The target is a DUF2185 domain-containing protein from Burkholderia.

Target sequence: MATREWPFPDPQNVAVIADKRILQGQDWIAYVSHDRDDGMWQFHANRTEPLNENDASVVSLKNVTDIDSTVFALSNLPVGWHAWRSSRNSEWKTAENKDC

Starting nanobody, numbered sequentially along the chain: QVQLVESGGGLVQPGGSLRLSCAASGFTSDFFLVNWYRQVPGQGLEWVTSIAYSGTTFYADSVKGRFTVSRDNPKSTVSLQMNSLKPEDTGVYYCMAFFSGDLLKPHWGQGTQVTVSS

Predicted structure:
């Protein structure tokens, strides 16, 4: 139906970092991190290069979920974990991010 | 080496105002994103407000309308104007920043105490 309860522990309006291509509808979310040191969420497209400031934007977490509701499956992803998938239709794989 | 320093904390009565500053030194890049968090003793960090490189601002519902975040790019400083302060605003306020050139590395200040008490 039209109403979805907010499943993230983070407020809807918290600032997150997202790849501009995702926000512009030109790519899909391939990688998500829930960062250990600060609890920041980052949403990356399917890129072979690290995300840089020219490719990134700051938006609300709600903006990201409005664009791609499949990220709701990650609402319980713990701080210090990350998730990835091979296509928009693939299930998320998750693990603790030991490089954090 | 980048360092962030918060200032402007203190003791104020309910309904009062304070202006916090977060100043960066020792860096060659601009702020990409600056966040303010607060820590109440015995509780986790609570997100308060953010300001992006574009000037776009984000506020937690509990502070919206009372707090205003702004930046002064020539001074490499972000300010947090806190009006209509309440006892529940008491805590240690931290700024945290991501800088252009390294979006994977957060930088934290050491915090400034805000106490709202009659």
């Amino acid at each position: 139906m039209a109403t979805r309860e907010w499943p993230f522990p983070d407020p809807q309006n918290v600032a997150v970092i997202a790849d501009k291509r995702i926000l512009q509808g030109q790519d899909w979310i391939a990688y998500v991190s829930h960062d250990r040191d600060d609890g920041m969420w980052q949403f990356h497209a399917n890129r072979t290069e690290p995300l840089n400031e020219n490719d990134a934007s700051v938006v609300s977490l709600k903006n990201v979920t409005d664009i791609d509701s499949t990220v709701f499956a990650l609402s319980n992803l713990p701080v210090g974990w990350h998730a990835w998938r091979s296509s928009r239709n693939s299930e998320w794989k998750t693990a603790e991010n030991k490089d954090c | 080496q980048v360092q962030l320093v918060e200032s402007g904390g203190g003791l104020v009565q309910p309904g009062g105002s304070l202006r916090l500053s977060c100043a960066a030194s020792g860096f060659t890049s601009d702020f990409f994103l600056v966040n303010w968090y607060r820590q109440v003793p015995g509780q986790g960090l609570e997100w308060v407000t953010s300001i992006a490189y574009s000037g776009t601002t984000f506020y937690a519902d509990s502070v919206k309308g009372r707090f205003t975040v702004s930046r002064d790019n020539p001074k490499s400083t972000v300010s947090l104007q806190m009006n209509s302060l309440k006892p529940e605003d008491t805590g240690v306020y931290y700024c945290m920043a991501f800088f252009s050139g390294d979006l994977l590395k957060p930088h934290w200040g050491q915090g400034t105490q805000v106490t709202v008490s009659s």

All structures and binding effects here are predictions from computer-modelled interfaces, not measurements.

## Trial 1: F32->L

Binder F32, in CDR1, rests against target I17, E53, A56, S57 and V58. In the F32->L variant, predicted recognition of the target is far poorer than in the parent sequence, which we keep. The variant has no reliable docked position. Leucine is hydrophobic too, but may lack the breadth to cover this patch.

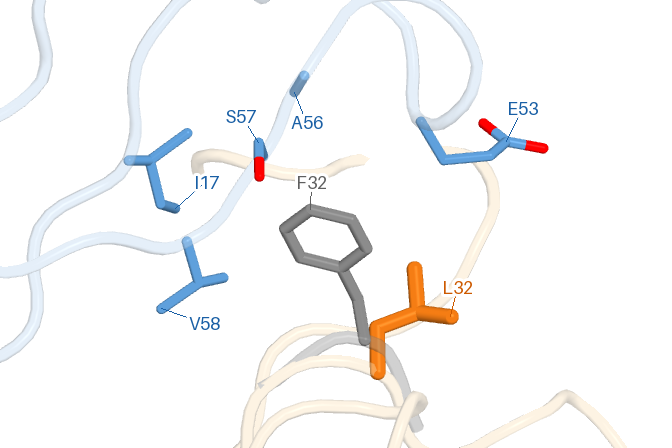
F32->L laid onto the parent's pose near target I17, E53, A56 and V58, with the old side chain gray, the new one orange and target residues blue. In every panel, a dashed line is a polar contact in that particular model; the discussion ignores those that don't recur across predictions.

## Trial 2: S50->P/G101->N/L103->P

Binder S50, in CDR2, grazes target A15. In CDR3, the backbones of G101 and L103 hydrogen-bond to target E53 and Q42 respectively, and L103 also leans on E53. If these mutations are made, binding is likely to be much poorer, so the parent stays. No dependable pose emerges. Proline restricts the backbone and asparagine lacks glycine's freedom, so any of the three could distort the binding surface.

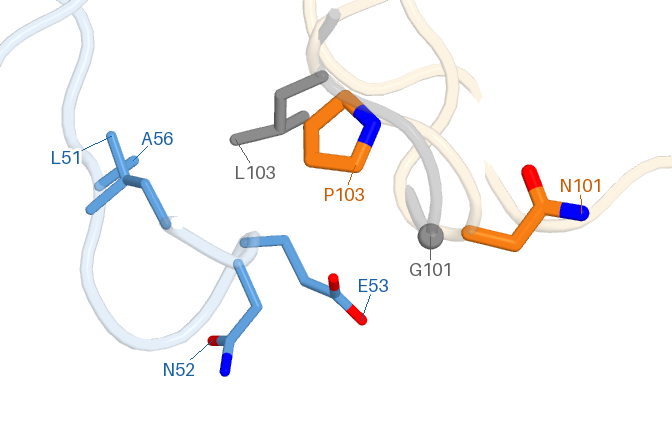
L103->P/G101->N laid onto the parent's pose near target L51, N52, E53 and A56.

## Trial 3: D30->S/L104->T

Binder D30, in CDR1, has no steady contact with the target, and L104, in CDR3, only brushes target Q42. On this prediction, D30->S/L104->T would make binding stronger, and the variant becomes the parent sequence. Neither new residue holds a contact, so the contacts do not explain the gain.

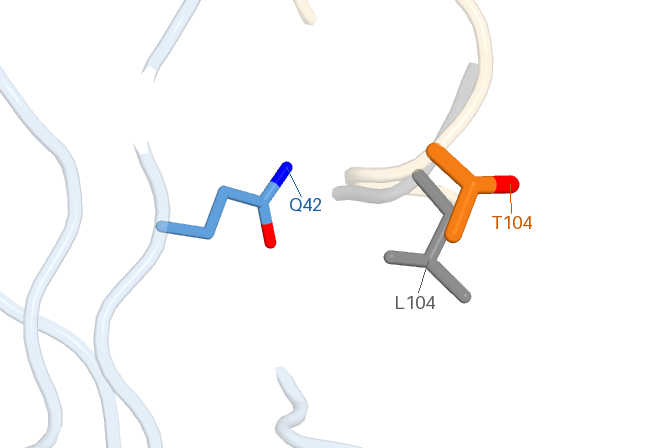
L104->T beside target Q42.

## Trial 4: F98->V/L103->Y

In CDR3, binder F98 lies against target M40, while L103 meets target Q42 and E53. Compared with the parent, F98->V/L103->Y produces much looser predicted binding and is dropped. V98 loses touch with the target. Y103 lies across target I17, L51, N52 and E53 and hydrogen-bonds to the L51 backbone, but binder F32 loses target E53 and binder L33 loses target I17. Valine may be too short, though the two effects cannot be separated here.

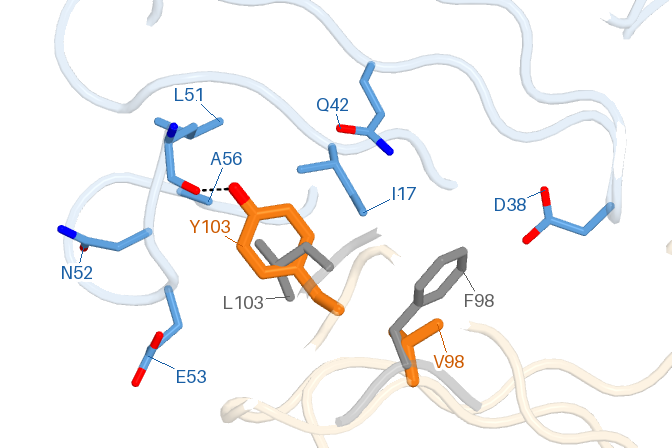
L103->Y/F98->V with target I17, D38, Q42, L51, N52 and E53.

## Trial 5: F32->R/Y59->T/F98->L

Binder F32 covers target I17, E53, A56 and V58, the backbone of Y59 in CDR2 hydrogen-bonds to target N13, and F98 touches target M40. This variant is predicted to bind far worse, and we keep the parent.

T59 and L98 preserve the old contacts, whereas R32 trades packing for hydrogen bonds to the backbone of target E53 and A56. Binder L33 shifts from target I17 to A15, and L103 loses its bond to target Q42. Given trial 1, the missing ring at 32 is a plausible cause.

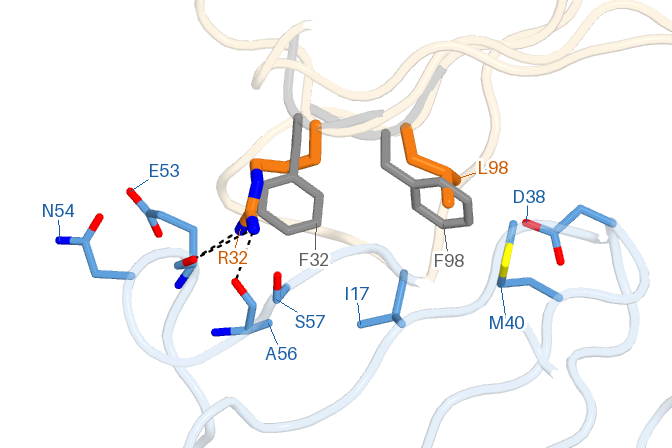
F32->R/F98->L with target I17, M40, E53 and A56.

## Trial 6: F58->D

Binder F58, in CDR2, sits on the target strand residues A15, V58, V59 and S60. In the F58->D variant, modelled recognition is far poorer, so the parent stands. The binder cannot be placed with confidence. A short, charged side chain probably cannot repay the cost of shedding water on this largely nonpolar surface.

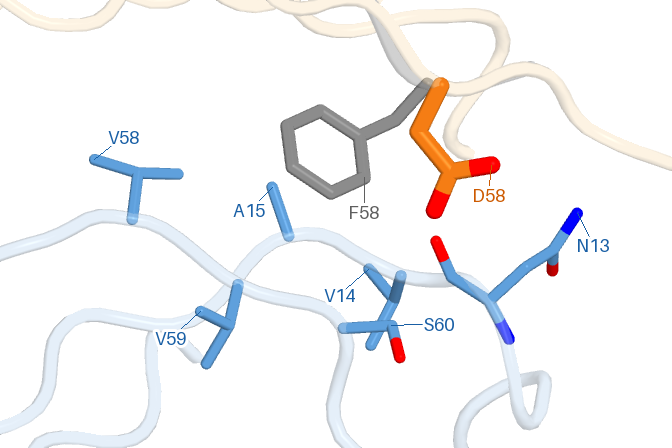
F58->D laid onto the parent's pose near target A15, V58, V59 and S60.

## Trial 7: Y59->T/S100->Y/L103->Y

Binder Y59 bonds through its backbone to target N13, S100 in CDR3 touches target E53, and L103 meets target Q42 and E53. With these mutations, binding is likely to be poorer, and none is carried forward.

T59 and Y100 keep the old contacts. Y103 spreads over target I17, L51, N52, E53 and A56 and bonds to the L51 backbone, while binder F32 again loses target E53. Two added rings may crowd that glutamate.

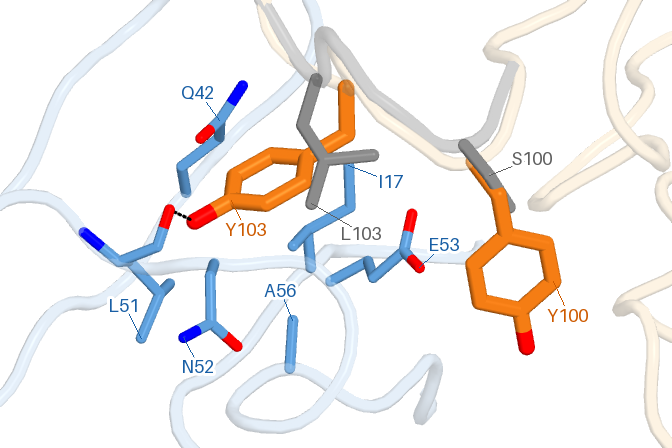
L103->Y/S100->Y with target I17, L51, N52, E53 and A56.

## Trial 8: Y59->I/L103->H

Again the starting contacts are binder Y59 with target N13, and binder L103 with target Q42 and E53. On this prediction, Y59->I/L103->H would make binding much weaker, so the parent is unchanged.

I59 retains the backbone bond, but H103 holds no steady contact. Binder F32 and L33 both leave target I17, and L33 also leaves target M40. A new bond from binder Y37 to the target D38 backbone apparently cannot offset this lost hydrophobic packing.

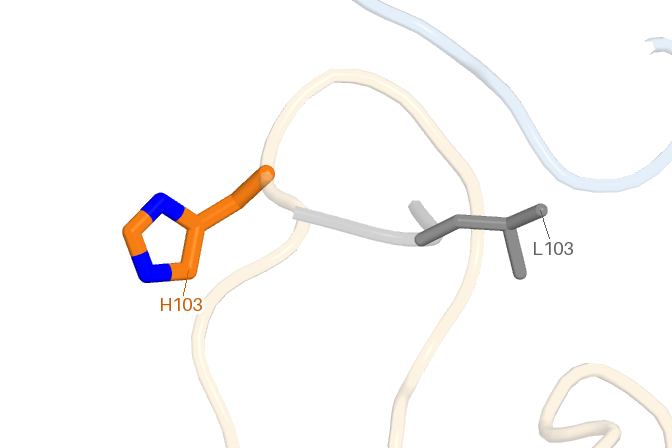
L103->H with the parent laid onto the new pose and no target residue close enough to draw.

## Trial 9: G101->N/L103->N

Binder G101 and L103 tie the CDR3 backbone to target E53 and Q42. Relative to the parent, G101->N/L103->N gives far looser computed binding and is set aside. As in trial 2, no trustworthy pose is found. The loop may need glycine at 101, but both trials also alter 103.

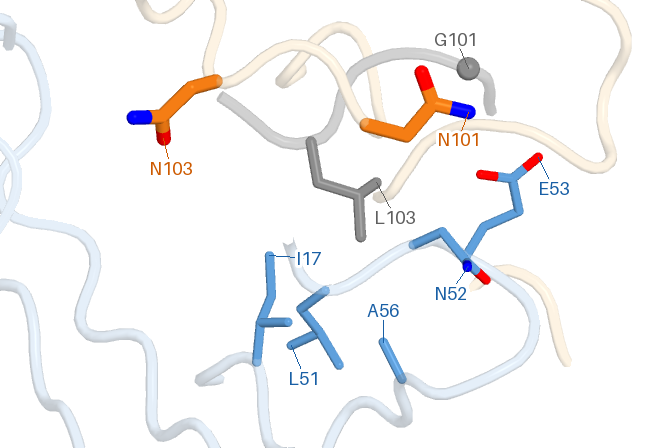
L103->N/G101->N laid onto the parent's pose near target I17, L51, N52 and E53.

## Trial 10: F98->K

Binder F98 makes a nonpolar contact with target M40. The F98->K variant is predicted to bind the target better, and it becomes the parent sequence.

K98 forms salt bridges with target D35 and D38, and binder P106 gains target D37, although binder L33 loses target I17. Lysine's long arm and positive tip probably suit this acidic cluster better than a neutral ring does.

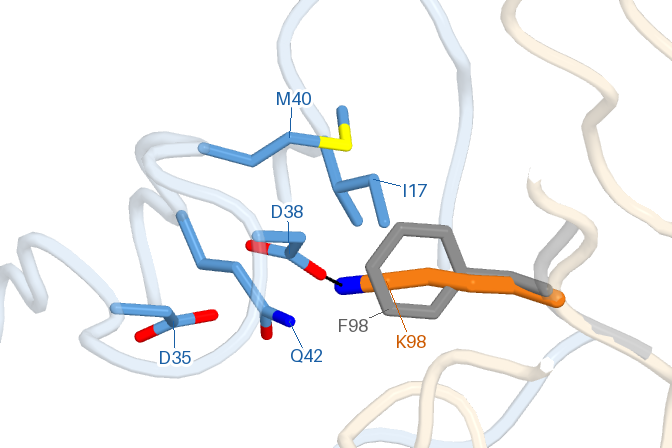
F98->K with target D35, D38, M40 and Q42.

## Trial 11: Y53->N/Y59->F/L103->Y

Binder Y53, in CDR2, has no steady target contact, Y59 bonds to target N13, and L103 meets target Q42 and E53. In this variant, predicted recognition improves over the parent, and all three mutations are carried forward.

N53 stays uninvolved and F59 keeps the backbone bond. Y103 covers target I17, N52, E53 and A56 and hydrogen-bonds to the L51 backbone. Binder S100 switches from packing to a hydrogen bond with target E53, while binder F32 loses target A56 and K98 loses target D35. The tyrosine's wider reach may help, but it is not isolated, and it accompanied predicted losses in trials 4 and 7.

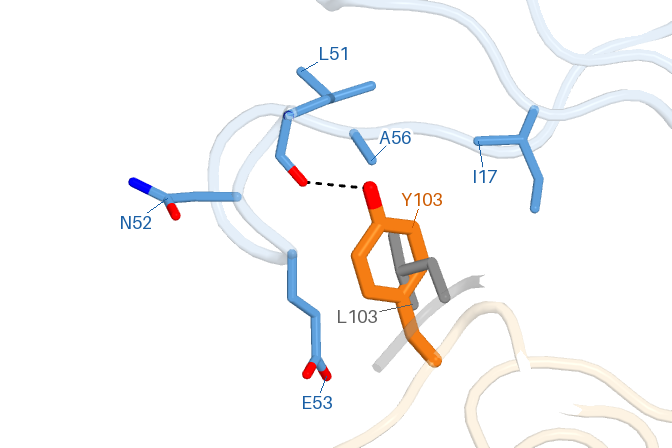
L103->Y with target I17, L51, N52, E53 and A56.

## Trial 12: F58->W/F59->T/D102->T

Binder F58 covers target A15, V58, V59 and S60, F59 bonds to target N13, and D102 in CDR3 grazes target E53. If these mutations are made, binding is likely to be poorer, so we keep the parent. T59 and T102 behave like their predecessors, while W58 gains target N13 and loses S60. The larger ring may fit less well, though either threonine could contribute.

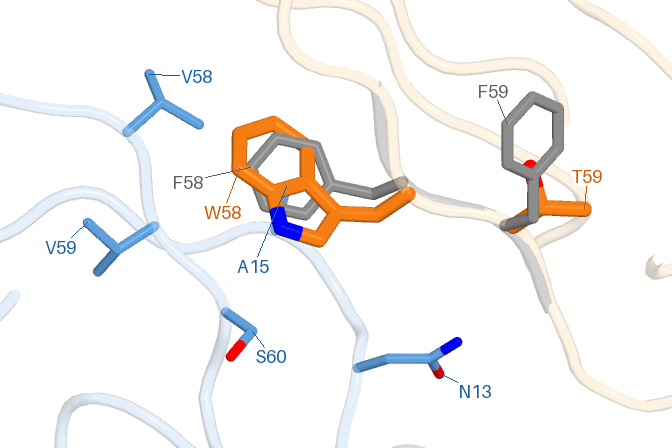
F58->W/F59->T with target N13, A15, V58, V59 and S60.

## Trial 13: F58->I/Y103->D/T104->D

Binder F58 lies on the patch around target V58, Y103 spans target I17 and the L51 to A56 region, and T104 brushes target D38 and Q42. On this prediction, the mutations would make binding far weaker, and they are discarded. The pose becomes uncertain. Two rings vanish and two negative charges arrive near an acidic surface, and either change could be responsible.

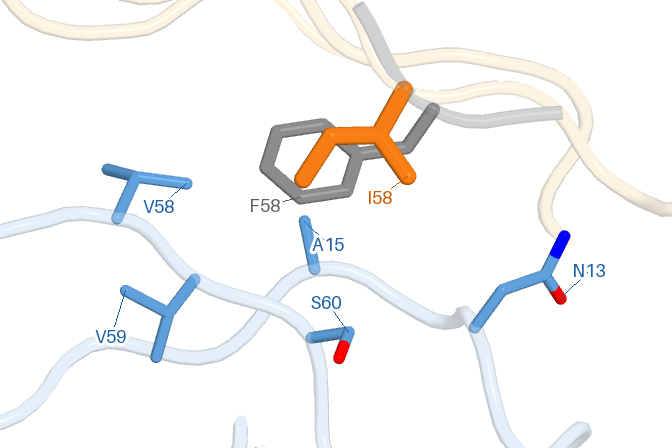
F58->I with target A15, V58, V59 and S60.

## Trial 14: F59->L

Binder F59 reaches target N13 through a backbone hydrogen bond. Compared with the parent, F59->L produces roughly equivalent predicted binding, and F59 stays. L59 makes the same bond, as threonine and isoleucine did, which suggests that this contact depends little on the side chain.

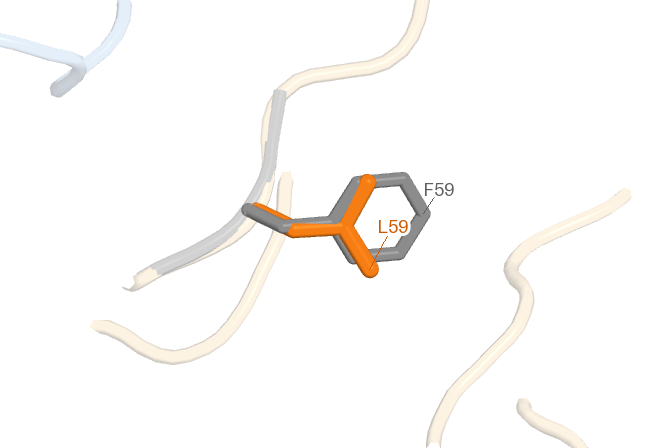
F59->L, with no target residue close enough to draw.

## Trial 15: Y103->R

Binder Y103 rests on target I17, N52, E53 and A56 and bonds to the target L51 backbone. The Y103->R variant is expected to bind worse, so tyrosine stays.

R103 touches target N52 and E53 and bonds to their backbones, but forms no salt bridge and gives up I17, L51 and A56. Binder F32 and G101 also lose target E53. Here a broad ring seems more useful than a positive charge.

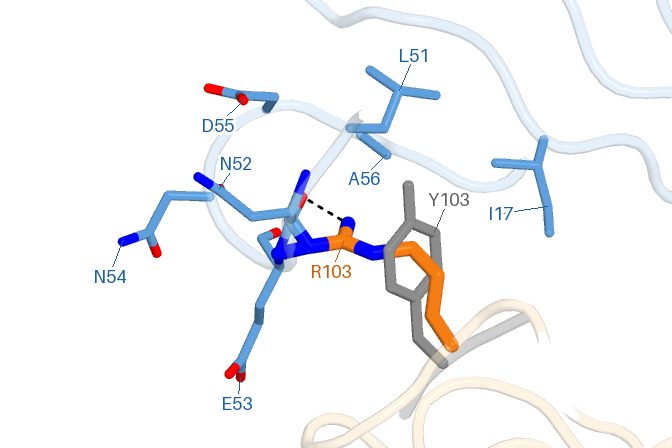
Y103->R with target I17, L51, N52, E53 and A56.

## Trial 16: K98->R/Y103->R/T104->L

Binder K98 pairs with target D38, Y103 covers target I17 and the E53 region, and T104 skims target D38 and Q42. In this variant, modelled recognition is poorer than in the parent, which is retained.

R98 forms salt bridges with target D35 and D38 and lies against I17 and M40. Binder L104 reaches target E53, but R103 loses steady contact, and binder S100 loses its hydrogen bond to E53. Since Y103->R alone is unfavorable, arginine at 98 need not be the cause.

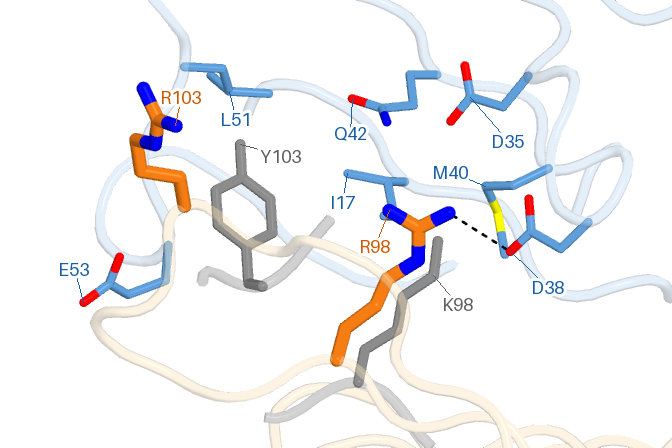
K98->R/Y103->R with target I17, D35, D38, M40 and E53.

## Trial 17: A52->V/Y103->E/P106->K

Binder A52, in CDR2, touches target V58, Y103 covers target I17 and the E53 region, and P106, in CDR3, rests on target D37 and D38. With these mutations, binding is likely to be much poorer, and the parent stands.

V52 keeps its contact, and K106 forms salt bridges with target D35, D37 and D38. However, E103 touches only the like-charged target E53, and binder F32, L33 and W47 lose target I17, M40 and P11 respectively. The salt bridges apparently cannot compensate for the lost packing.

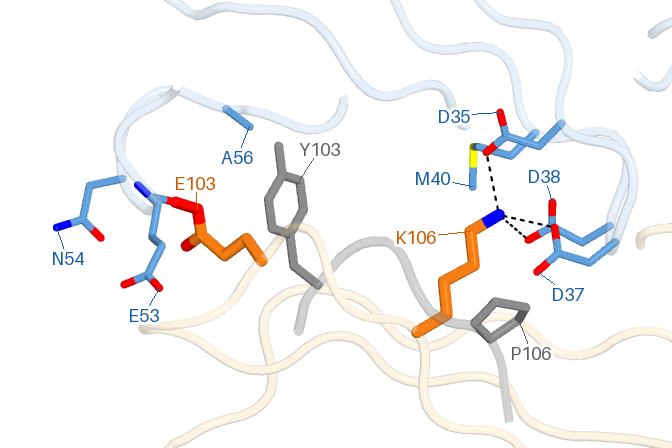
Y103->E/P106->K with target D35, D37, D38 and E53.

## Trial 18: F32->I

Binder F32 now contacts target I17, E53 and V58. On this prediction, F32->I would make binding weaker, so phenylalanine stays. I32 only skims target E53 and V58, binder L33 loses target V58, and binder Y103 loses target N52 and A56. The ring probably helps seat its neighbors as well as itself.

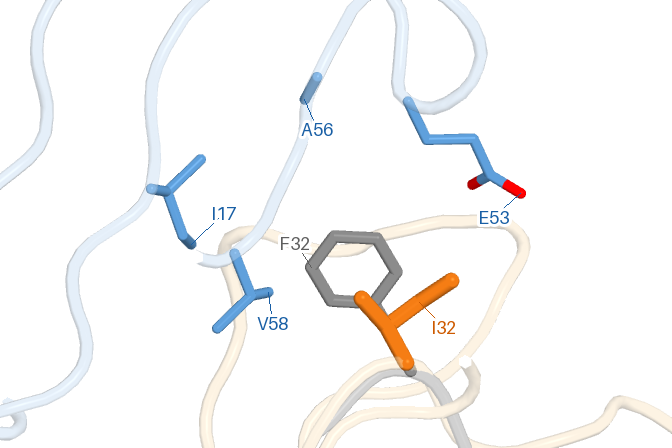
F32->I with target I17, E53, A56 and V58.

## What this target wants

The best design is the trial 11 variant, which carries D30->S/Y53->N/Y59->F/F98->K/L103->Y/L104->T. It has a confidently modelled interface and is predicted to bind far better than the starting nanobody.

Final sequence: QVQLVESGGGLVQPGGSLRLSCAASGFTSSFFLVNWYRQVPGQGLEWVTSIANSGTTFFADSVKGRFTVSRDNPKSTVSLQMNSLKPEDTGVYYCMAKFSGDYTKPHWGQGTQVTVSS

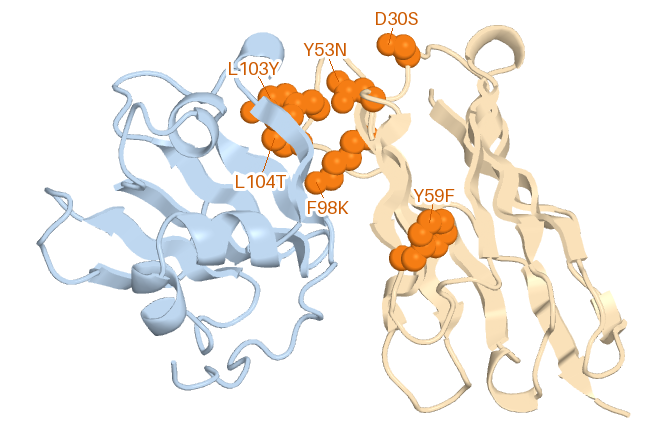
The final complex, with the target pale blue, the binder pale orange and side chains that differ from the start as orange spheres.

The predictions favor phenylalanine at binder 32 and 58, covering the largely nonpolar surface around target A15, I17 and V58. Binder L33, A52 and framework W47 extend that packing. At binder 98 they favor lysine, facing target D38 amid the contacts of binder M96, P106 and W108. At binder 103, tyrosine is preferred in the final setting, alongside the small S100 and G101 that hydrogen-bond to target E53. Binder 59 works through its backbone and accepts leucine as well as phenylalanine.

The predictions argue against aliphatic or charged replacements at 32, aspartate at 58 and arginine at 103. Less certainly, since these came with other mutations, they disfavor acids at 103 and replacing G101. Positive charge appears useful where it reaches the target's aspartates, provided the hydrophobic packing survives.